Biochemist: The target is holo-[acyl-carrier-protein] synthase from Micrococcales, with this sequence: MMSSVVTTGVDLVDCARIARMLKEDTTFMDLAFTAAEQEDSKADPARLGARWAGKEAAMKALGQGIGAIAPLDIEIRRSENGAPTLELSGSAKARAHELGITDWSVALSHEGGFAVAFVIMMKGGLGV

The starting design is a 64-residue minibinder: SNRKSMSMAESEPLIMAGLKANKKAKEKGNEEEVKELKDLFKSIGFFGEEEFKEKFNEIIEKHQ

This is the structural model for those sequences.
Amino acid sequence: MMSSVVTTGVDLVDCARIARMLKEDTTFMDLAFTAAEQEDSKADPARLGARWAGKEAAMKALGQGIGAIAPLDIEIRRSENGAPTLELSGSAKARAHELGITDWSVALSHEGGFAVAFVIMMKGGLGV
Amino acid sequence: SNRKSMSMAESEPLIMAGLKANKKAKEKGNEEEVKELKDLFKSIGFFGEEEFKEKFNEIIEKHQ
Repeated sequence: MMSSVVTTGVDLVDCARIARMLKEDTTFMDLAFTAAEQEDSKADPARLGARWAGKEAAMKALGQGIGAIAPLDIEIRRSENGAPTLELSGSAKARAHELGITDWSVALSHEGGFAVAFVIMMKGGLGV
Repeated sequence: SNRKSMSMAESEPLIMAGLKANKKAKEKGNEEEVKELKDLFKSIGFFGEEEFKEKFNEIIEKHQ
């Protein structure tokens, strides 16, 4: 069977795990999150947890994880209107190119100490 | 195929170990160890898990 036109990933994060890593050493911020993500999140474990989940969801959609894709190469921002955006660079963008992926989108939510992210990626040819 | 990558959830024990080591290095005032650990973890996506662990252990042993 030929490859799917769409690939997806979803992840659910207990934000307490993110809070524990931050409490251990704030260097965690620089390892996992870009400067822009840190500015957007203001050290809030719920906001950081959502981005952690978004990076994992993106890796699942790309079919590769840490060791092949750097977490910093997946950036989750918010537009001025609050909509989440997903930007791929470096190793993540290279992997998307290998798979023929041309478009992607992310949805985020958090409630009750958990964050969830859902990522959709689409291969070229969808605009025909 | 690239079978050596891990999920972010699978990487959390390695990240936590690195954060603990970095905290100890800061408490010792070993700025060289702190820089080496930070540089290694910034490159986490460039190494397979086994190579990453080897480099991590090399840093720890160097600064024992």

How does it sit on the target?

Structural biologist: The structures and binding effects here are all computed predictions, so experiments might show something different. The binder's opening loop lies along a target loop, with Ser5 and Met6 hydrogen bonding to the backbone of target Gly65 and Ile66. On the binder's first helix, Met8 nestles among target Trp52, Lys55, Glu56, Met59 and Ile66, while Glu12 pairs with target Arg17. Further along, binder Leu19 rests against target Met21 and Phe28, and binder Asn22 and Lys26 reach target Asp25 and Thr27. The second helix sets Phe41 against target Leu31.

Biochemist: What happens to binding if the first trial is M8Y with G45V?

Structural biologist: It is predicted to weaken, so the start remains the running best. Binder Met8 fills a largely hydrophobic site, and binder Gly45 skims the target loop from Gly67 to Ala70. Both replacements are bulkier and may crowd the target, but the variant has no reliable placement to confirm that.

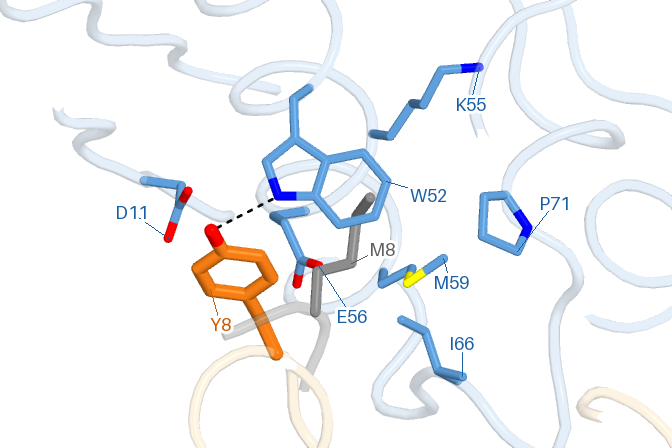
M8Y, with the old side chain in gray, the new one in orange and target residues, including Trp52, Met59 and Ile66, in blue. Dashes in these pictures mark polar contacts in a single prediction; some don't hold up in repeat predictions, and the text doesn't count them.

Biochemist: Is L19P with K23R worth making?

Structural biologist: Probably not; binding is predicted to fall sharply. Binder Leu19 covers target Met21 and Phe28, and binder Lys23 has a backbone hydrogen bond with target Asp25. The new contacts are uncertain. Proline probably disrupts the first helix, although this trial doesn't separate it from the arginine.

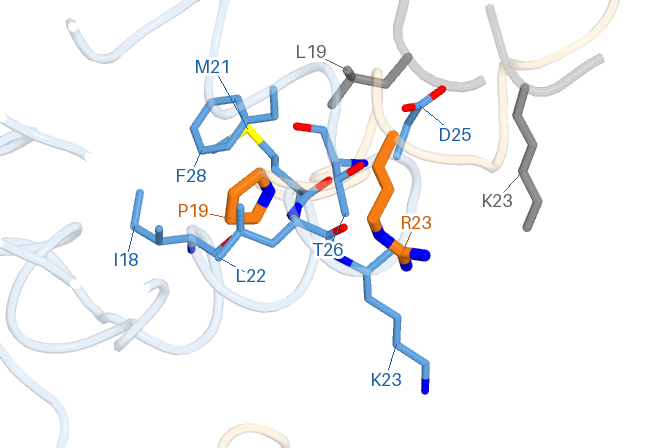
L19P and K23R laid onto the earlier design's pose, near target Met21, Asp25 and Phe28.

Biochemist: True or false: K20N with K26Q would outperform the running best.

Structural biologist: False, it is predicted to underperform badly. Binder Lys20 leans on target Glu24, while binder Lys26 forms a salt bridge with target Asp25 and a hydrogen bond with Thr27. No dependable pose emerges, but removing two positive charges beside an acidic patch is a plausible cause.

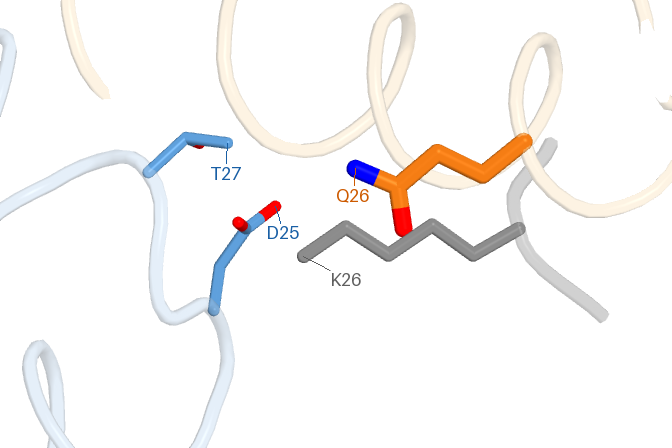
K26Q beside target Asp25 and Thr27.

Biochemist: Tighter or looser binding after M6I and L19Y?

Structural biologist: Much looser, by the prediction, and the binder's position becomes unclear. Binder Met6 lies against target Ile66, and binder Leu19 fits between target Met21, Glu24, Asp25 and Phe28. Isoleucine branches next to the backbone and tyrosine brings a broad ring, so either could be a poor fit.

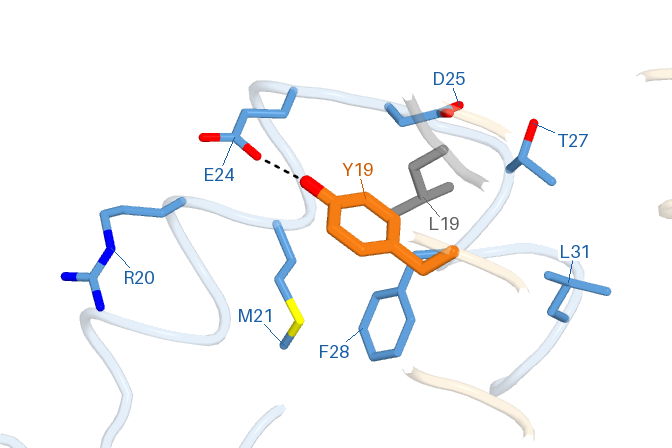
L19Y among target Met21, Glu24, Asp25 and Phe28.

Biochemist: Do S11A and N22L make this a better or a worse binder?

Structural biologist: A better one in the prediction, and it becomes the running best. Binder Ser11 rests on target Ile66, which alanine only grazes. Binder Leu22 trades the asparagine's hydrogen bonds with target Asp25 and Thr27 for packing against the same residues. Binder Lys38 also comes against target Thr27, and binder Gly45 gains a backbone hydrogen bond with target Ala68. Both new residues favor helices more than the old ones, so a steadier first helix may contribute.

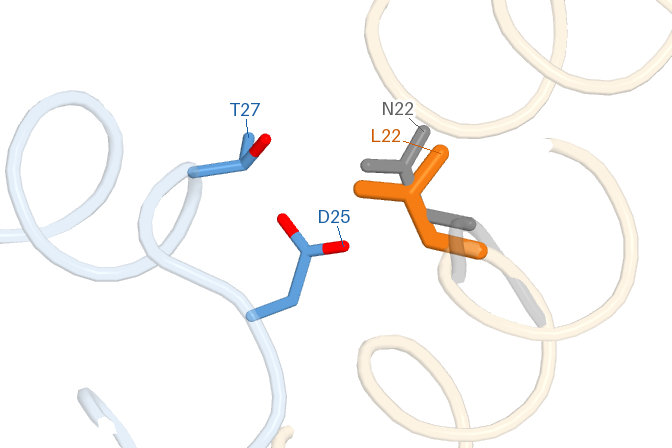
N22L next to target Asp25 and Thr27.

Biochemist: On that new background, is M6W with K38L expected to increase affinity?

Structural biologist: No; a large decrease is expected. Binder Met6 meets target Ile66 through both backbone and side chain, and binder Lys38 touches target Thr27. Tryptophan may be too large for the paired loops, but without a trustworthy pose, the leucine remains a suspect too.

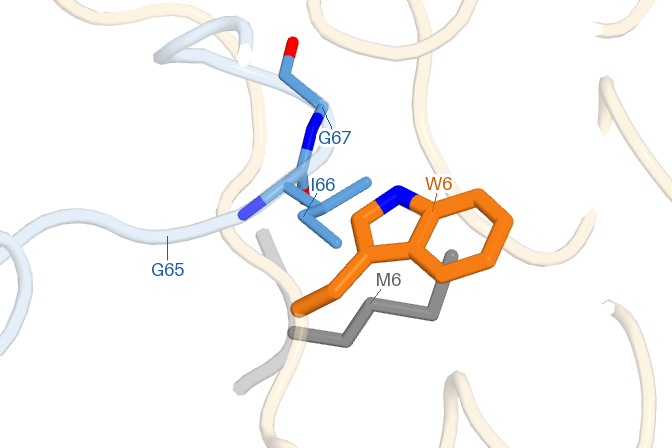
M6W overlaid on the earlier design's pose, beside target Gly65, Ile66 and Gly67.

Biochemist: What happens if we go with A11G and E12V?

Structural biologist: Predicted binding gets far weaker, with no clear bound arrangement. Binder Ala11 hardly reaches the target, but binder Glu12 makes a salt bridge with target Arg17 and a hydrogen bond with Trp52. Valine's side chain can make neither, and glycine may also loosen the helix.

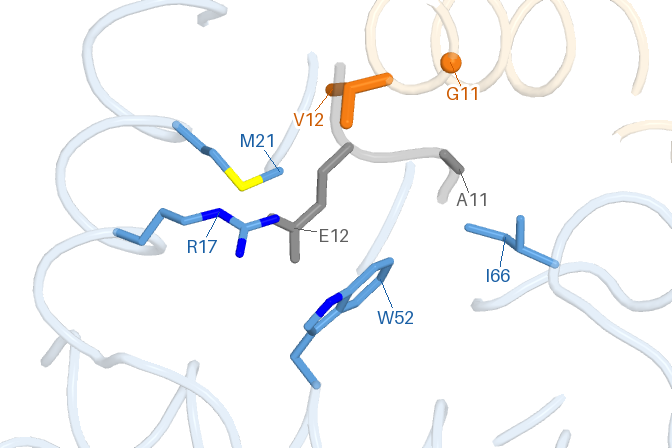
E12V and A11G with target Arg17, Met21, Trp52 and Ile66.

Biochemist: How about M6L with L22Y? Worth it?

Structural biologist: Probably not; a steep fall in binding is predicted. The mutations alter binder Met6, on target Ile66, and binder Leu22, on target Asp25 and Thr27. Shape may matter at either site, but the variant can't be placed well enough for contacts to explain the loss.

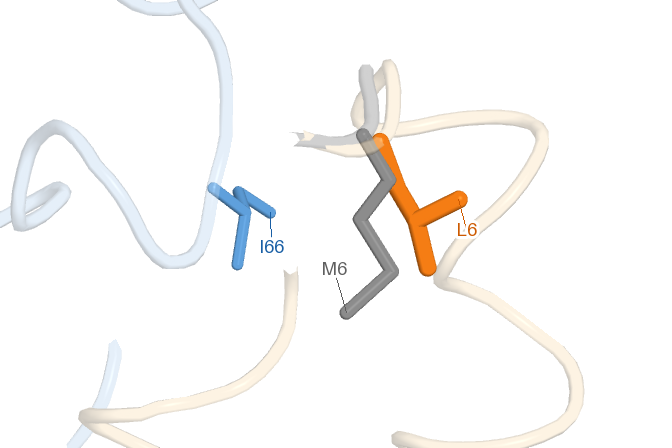
M6L beside target Ile66.

Biochemist: True or false: M8S with K20R would beat the running best.

Structural biologist: False, it is predicted to fall far behind, and its pose is unresolved. Arginine keeps the charge of binder Lys20 near target Glu24, whereas serine is too short and polar to fill the space binder Met8 occupies by target Trp52 and Met59. I suspect that vacancy, though the two mutations aren't separated.

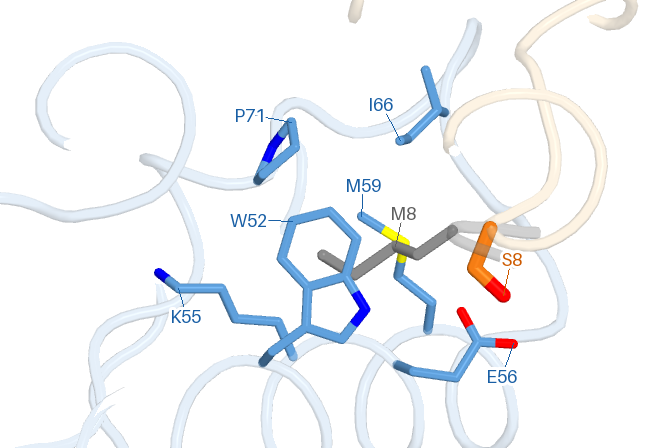
M8S laid onto the earlier design's pose, among target Trp52, Lys55, Glu56, Met59 and Ile66.

Biochemist: Tighter or looser after K20S alone?

Structural biologist: Neither, really; predicted binding is about the same, and the running best keeps its lysine. Binder Ser20 hydrogen bonds to target Glu24, where lysine packs against it. Binder Met16 loses touch with target Arg20, and binder Gly45 loses its bond to target Ala68. The new bond may offset those losses, and a positive charge here seems dispensable.

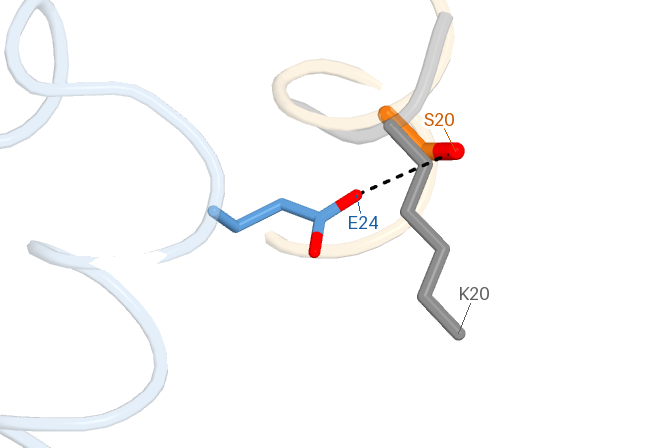
K20S next to target Glu24.

Biochemist: Does K20Y give a better or a worse binder?

Structural biologist: A much worse one, as modelled. The packing of binder Lys20 on target Glu24 gives way to an uncertain pose. This mutation stands alone, so the loss belongs to it. Since lysine and serine both serve, the site may accept a flexible or small polar side chain more readily than a rigid ring.

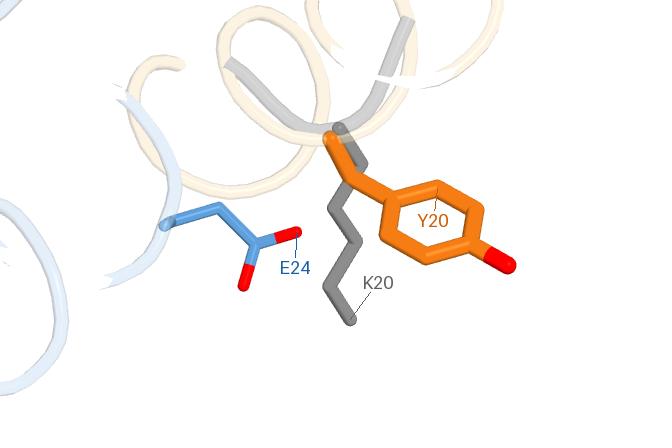
K20Y beside target Glu24.

Biochemist: Is F41L expected to increase affinity?

Structural biologist: Yes, an increase is expected, and it joins the running best. Binder Leu41 sits on target Leu31, just as phenylalanine does. Elsewhere, target Thr27 loses its hydrogen bond with binder Lys26 and its contact with binder Lys38, and the bond between binder Gly45 and target Ala68 goes. The contacts don't account for the gain; perhaps the smaller hydrophobic side chain fits more comfortably.

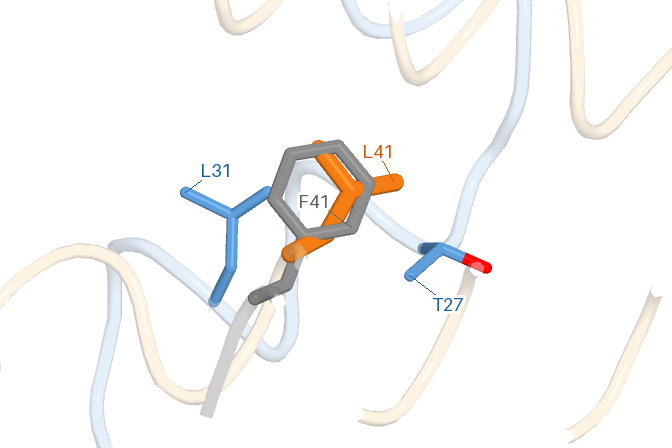
F41L with target Thr27 and Leu31.

Biochemist: What happens to binding with S5Y and S7D?

Structural biologist: It gets weaker in the prediction. Binder Ser5 hydrogen bonds to the backbone of target Gly65; tyrosine bonds to target Gly63 instead and spreads across more of that loop. Binder Ser7 only brushes target Glu56, but aspartate puts a like charge close to it. Repulsion may outweigh the added packing. Binder Ile15 also leaves target Leu31, and binder Gly45 loses a backbone bond with target Gly67.

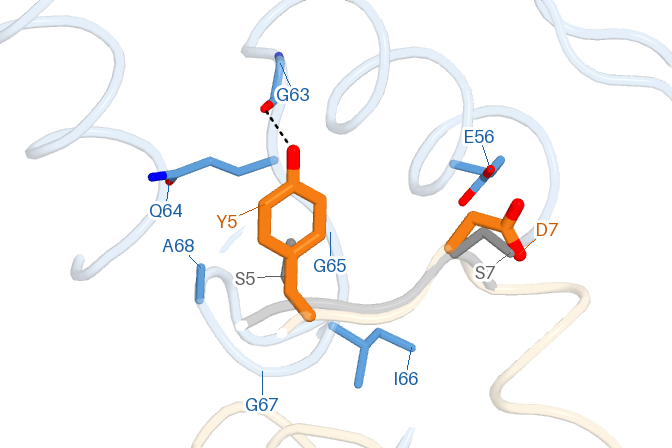
S5Y and S7D near target Glu56 and the loop from Gly63 to Ala68.

Biochemist: Would F46H with G48T be worth it?

Structural biologist: Probably, yes. A gain in binding is predicted, and both mutations enter the running best. Binder positions 46 and 48 scarcely touch target Gly67, before or after. Binder Met8 picks up target Pro71, while binder Ile15 loses target Phe28. Direct contacts offer little explanation, so the effect may run through the binder's own shape near the end of its second helix.

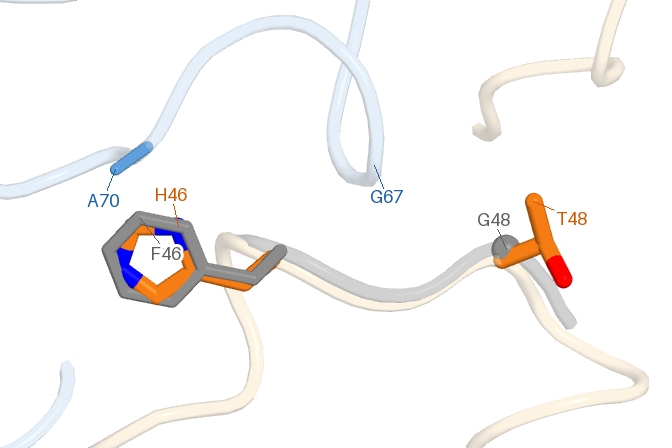
F46H and G48T near target Gly67 and Ala70.

Biochemist: True or false: adding K20V and K42D would outperform that design.

Structural biologist: False, it is predicted to do far worse. Binder Val20 still touches target Glu24. Binder Lys42 lies against target Thr27 and Asp30, whereas aspartate only grazes target Thr27 and Leu31. Binder Met8 loses target Pro71 and binder Leu19 loses target Thr27, though binder Ile15 regains target Phe28. Reversing a charge near target Asp30 is a likely cost, and valine's poor helix preference could add to it.

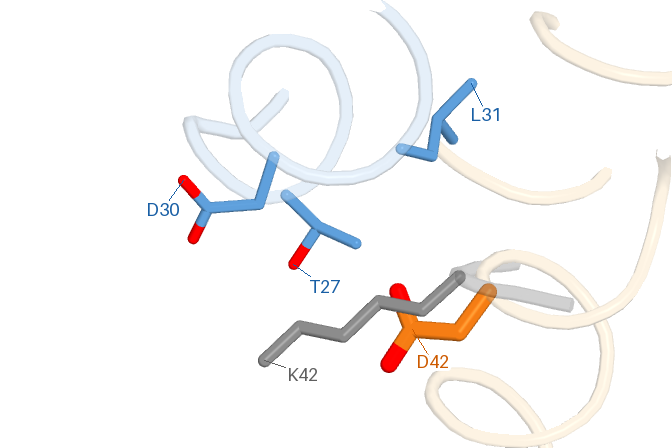
K42D with target Thr27, Asp30 and Leu31.

Biochemist: Tighter or looser after E12A and L19I?

Structural biologist: Far looser, as computed. Alanine gives up binder Glu12's salt bridge with target Arg17 and its hydrogen bond with target Trp52. Binder Ile19 keeps target Asp25, Thr27 and Phe28 but misses Met21 and Glu24, which leucine reaches. Binder Ile15, Met16 and Lys20 also shed contacts, although binder Ala11 now meets target Ile66. Together the mutations seem to loosen much of the first helix's grip.

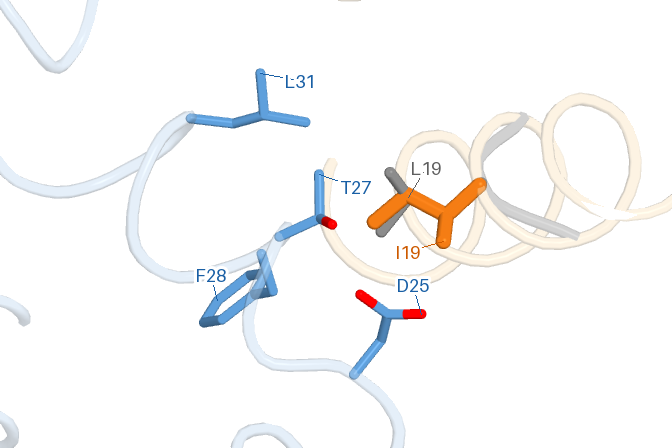
L19I, with the old binder laid onto the new pose, near target Asp25, Thr27, Phe28 and Leu31.

Biochemist: Is it a better or a worse binder with R3M and G45N?

Structural biologist: A worse one, by the prediction. Binder Arg3 and Gly45 both hydrogen bond to the backbone of target Gly67. Methionine finds no steady partner, and asparagine lies against target Ala70 instead. Binder Ser5, Ile15 and Ile44 gain some packing, while binder Met8 loses target Pro71. The added packing apparently doesn't repay the lost bonds to the loop.

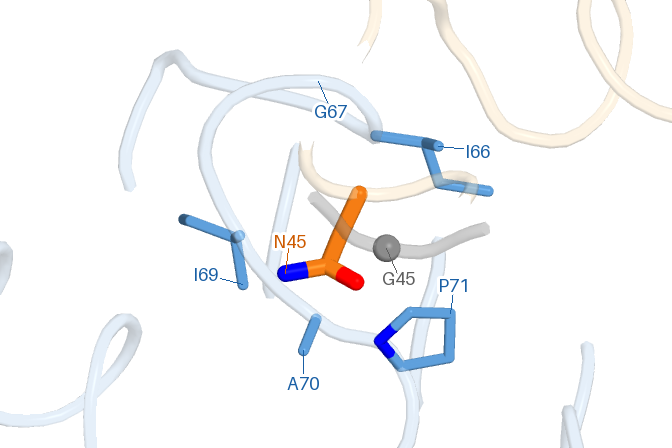
G45N beside target Gly67, Ala70 and Pro71.

Biochemist: Is L22Y with K26A expected to raise affinity?

Structural biologist: No; a large drop is expected, with no credible pose. Binder Leu22 rests on target Asp25 and Thr27, and alanine cannot keep binder Lys26's salt bridge to that aspartate. Tyrosine at 22 and loss of the lysine each appear in an earlier losing pair, but neither is tested alone.

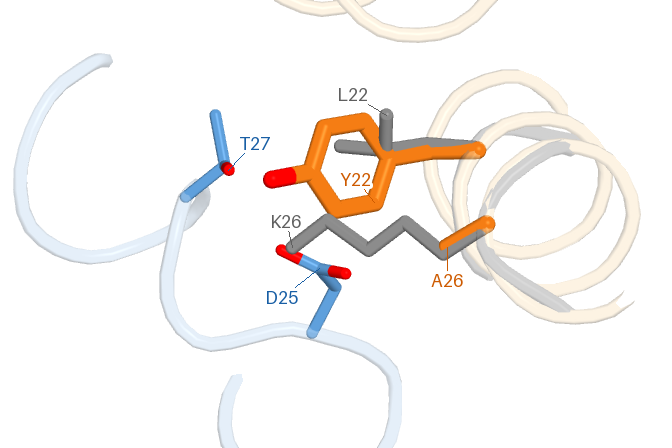
L22Y and K26A overlaid on the earlier design's pose, beside target Asp25 and Thr27.

Biochemist: What happens if we go with A11K and K23R?

Structural biologist: Binding is predicted to get much weaker. Binder Ala11 and Lys23 make only glancing contact, while the new Lys11 and Arg23 form salt bridges with target Glu56 and Glu24, respectively. But the binder shifts. It gains contacts with target Thr27 and Phe28, yet binder Arg3, Ser5 and Met6 all lose their hydrogen bonds to the target loop. The salt bridges seem to come at the price of that loop pairing.

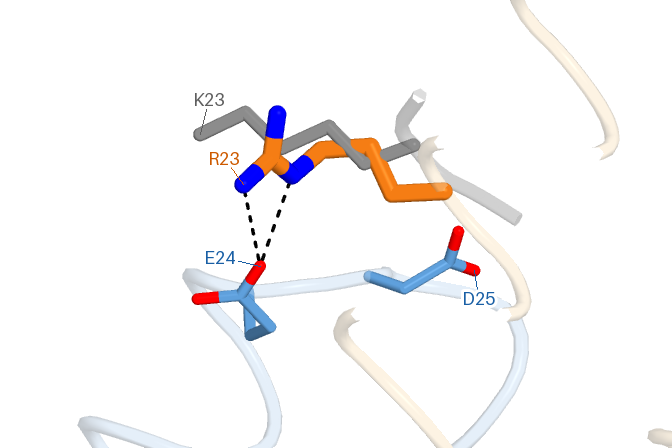
K23R next to target Glu24 and Asp25.

Biochemist: Which design is best overall?

Structural biologist: The one carrying S11A, N22L, F41L, F46H and G48T. It is predicted to bind far better than the start, and its interface is modelled with confidence. Its sequence is: SNRKSMSMAEAEPLIMAGLKALKKAKEKGNEEEVKELKDLLKSIGHFTEEEFKEKFNEIIEKHQ

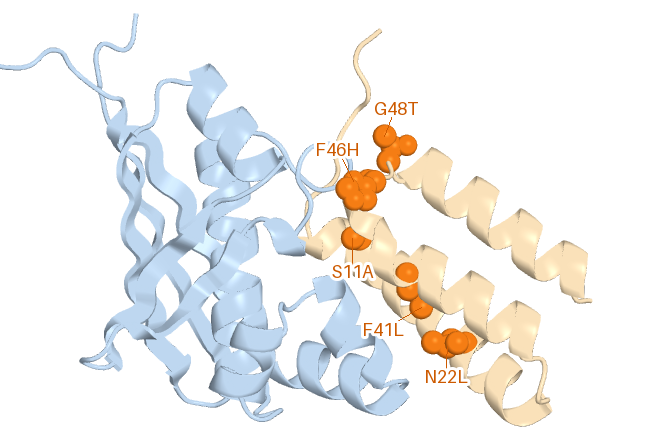
The whole final complex, with the target in pale blue, the binder in pale orange and the side chains that differ from the start as orange spheres.

Biochemist: So what does this target want from a binder?

Structural biologist: The predictions favor hydrogen bonds to the backbone of target Gly65, Ile66 and Gly67, supplied by binder Arg3, Ser5, Met6 and Gly45. Along the binder's first helix, they favor flexible, hydrophobic Met8 by target Trp52 and Met59, acidic Glu12 for target Arg17 and Trp52, and leucines at 19 and 22 over the target stretch from Met21 to Phe28. Leucine is preferred to phenylalanine at binder position 41, against target Leu31, and binder Lys26 and Lys42 suit target Asp25 and Asp30. Binder Ala11, His46 and Thr48 belong to favored pairs despite little direct contact.

They argue against proline or glycine within the first helix, aromatic rings at binder positions 6, 8, 19, 20 and 22, acidic residues facing target Glu56 or Asp30, and new salt bridges that displace the loop pairing. Most of that rests on paired mutations, so it is less certain for any one residue than the findings at binder positions 20 and 41.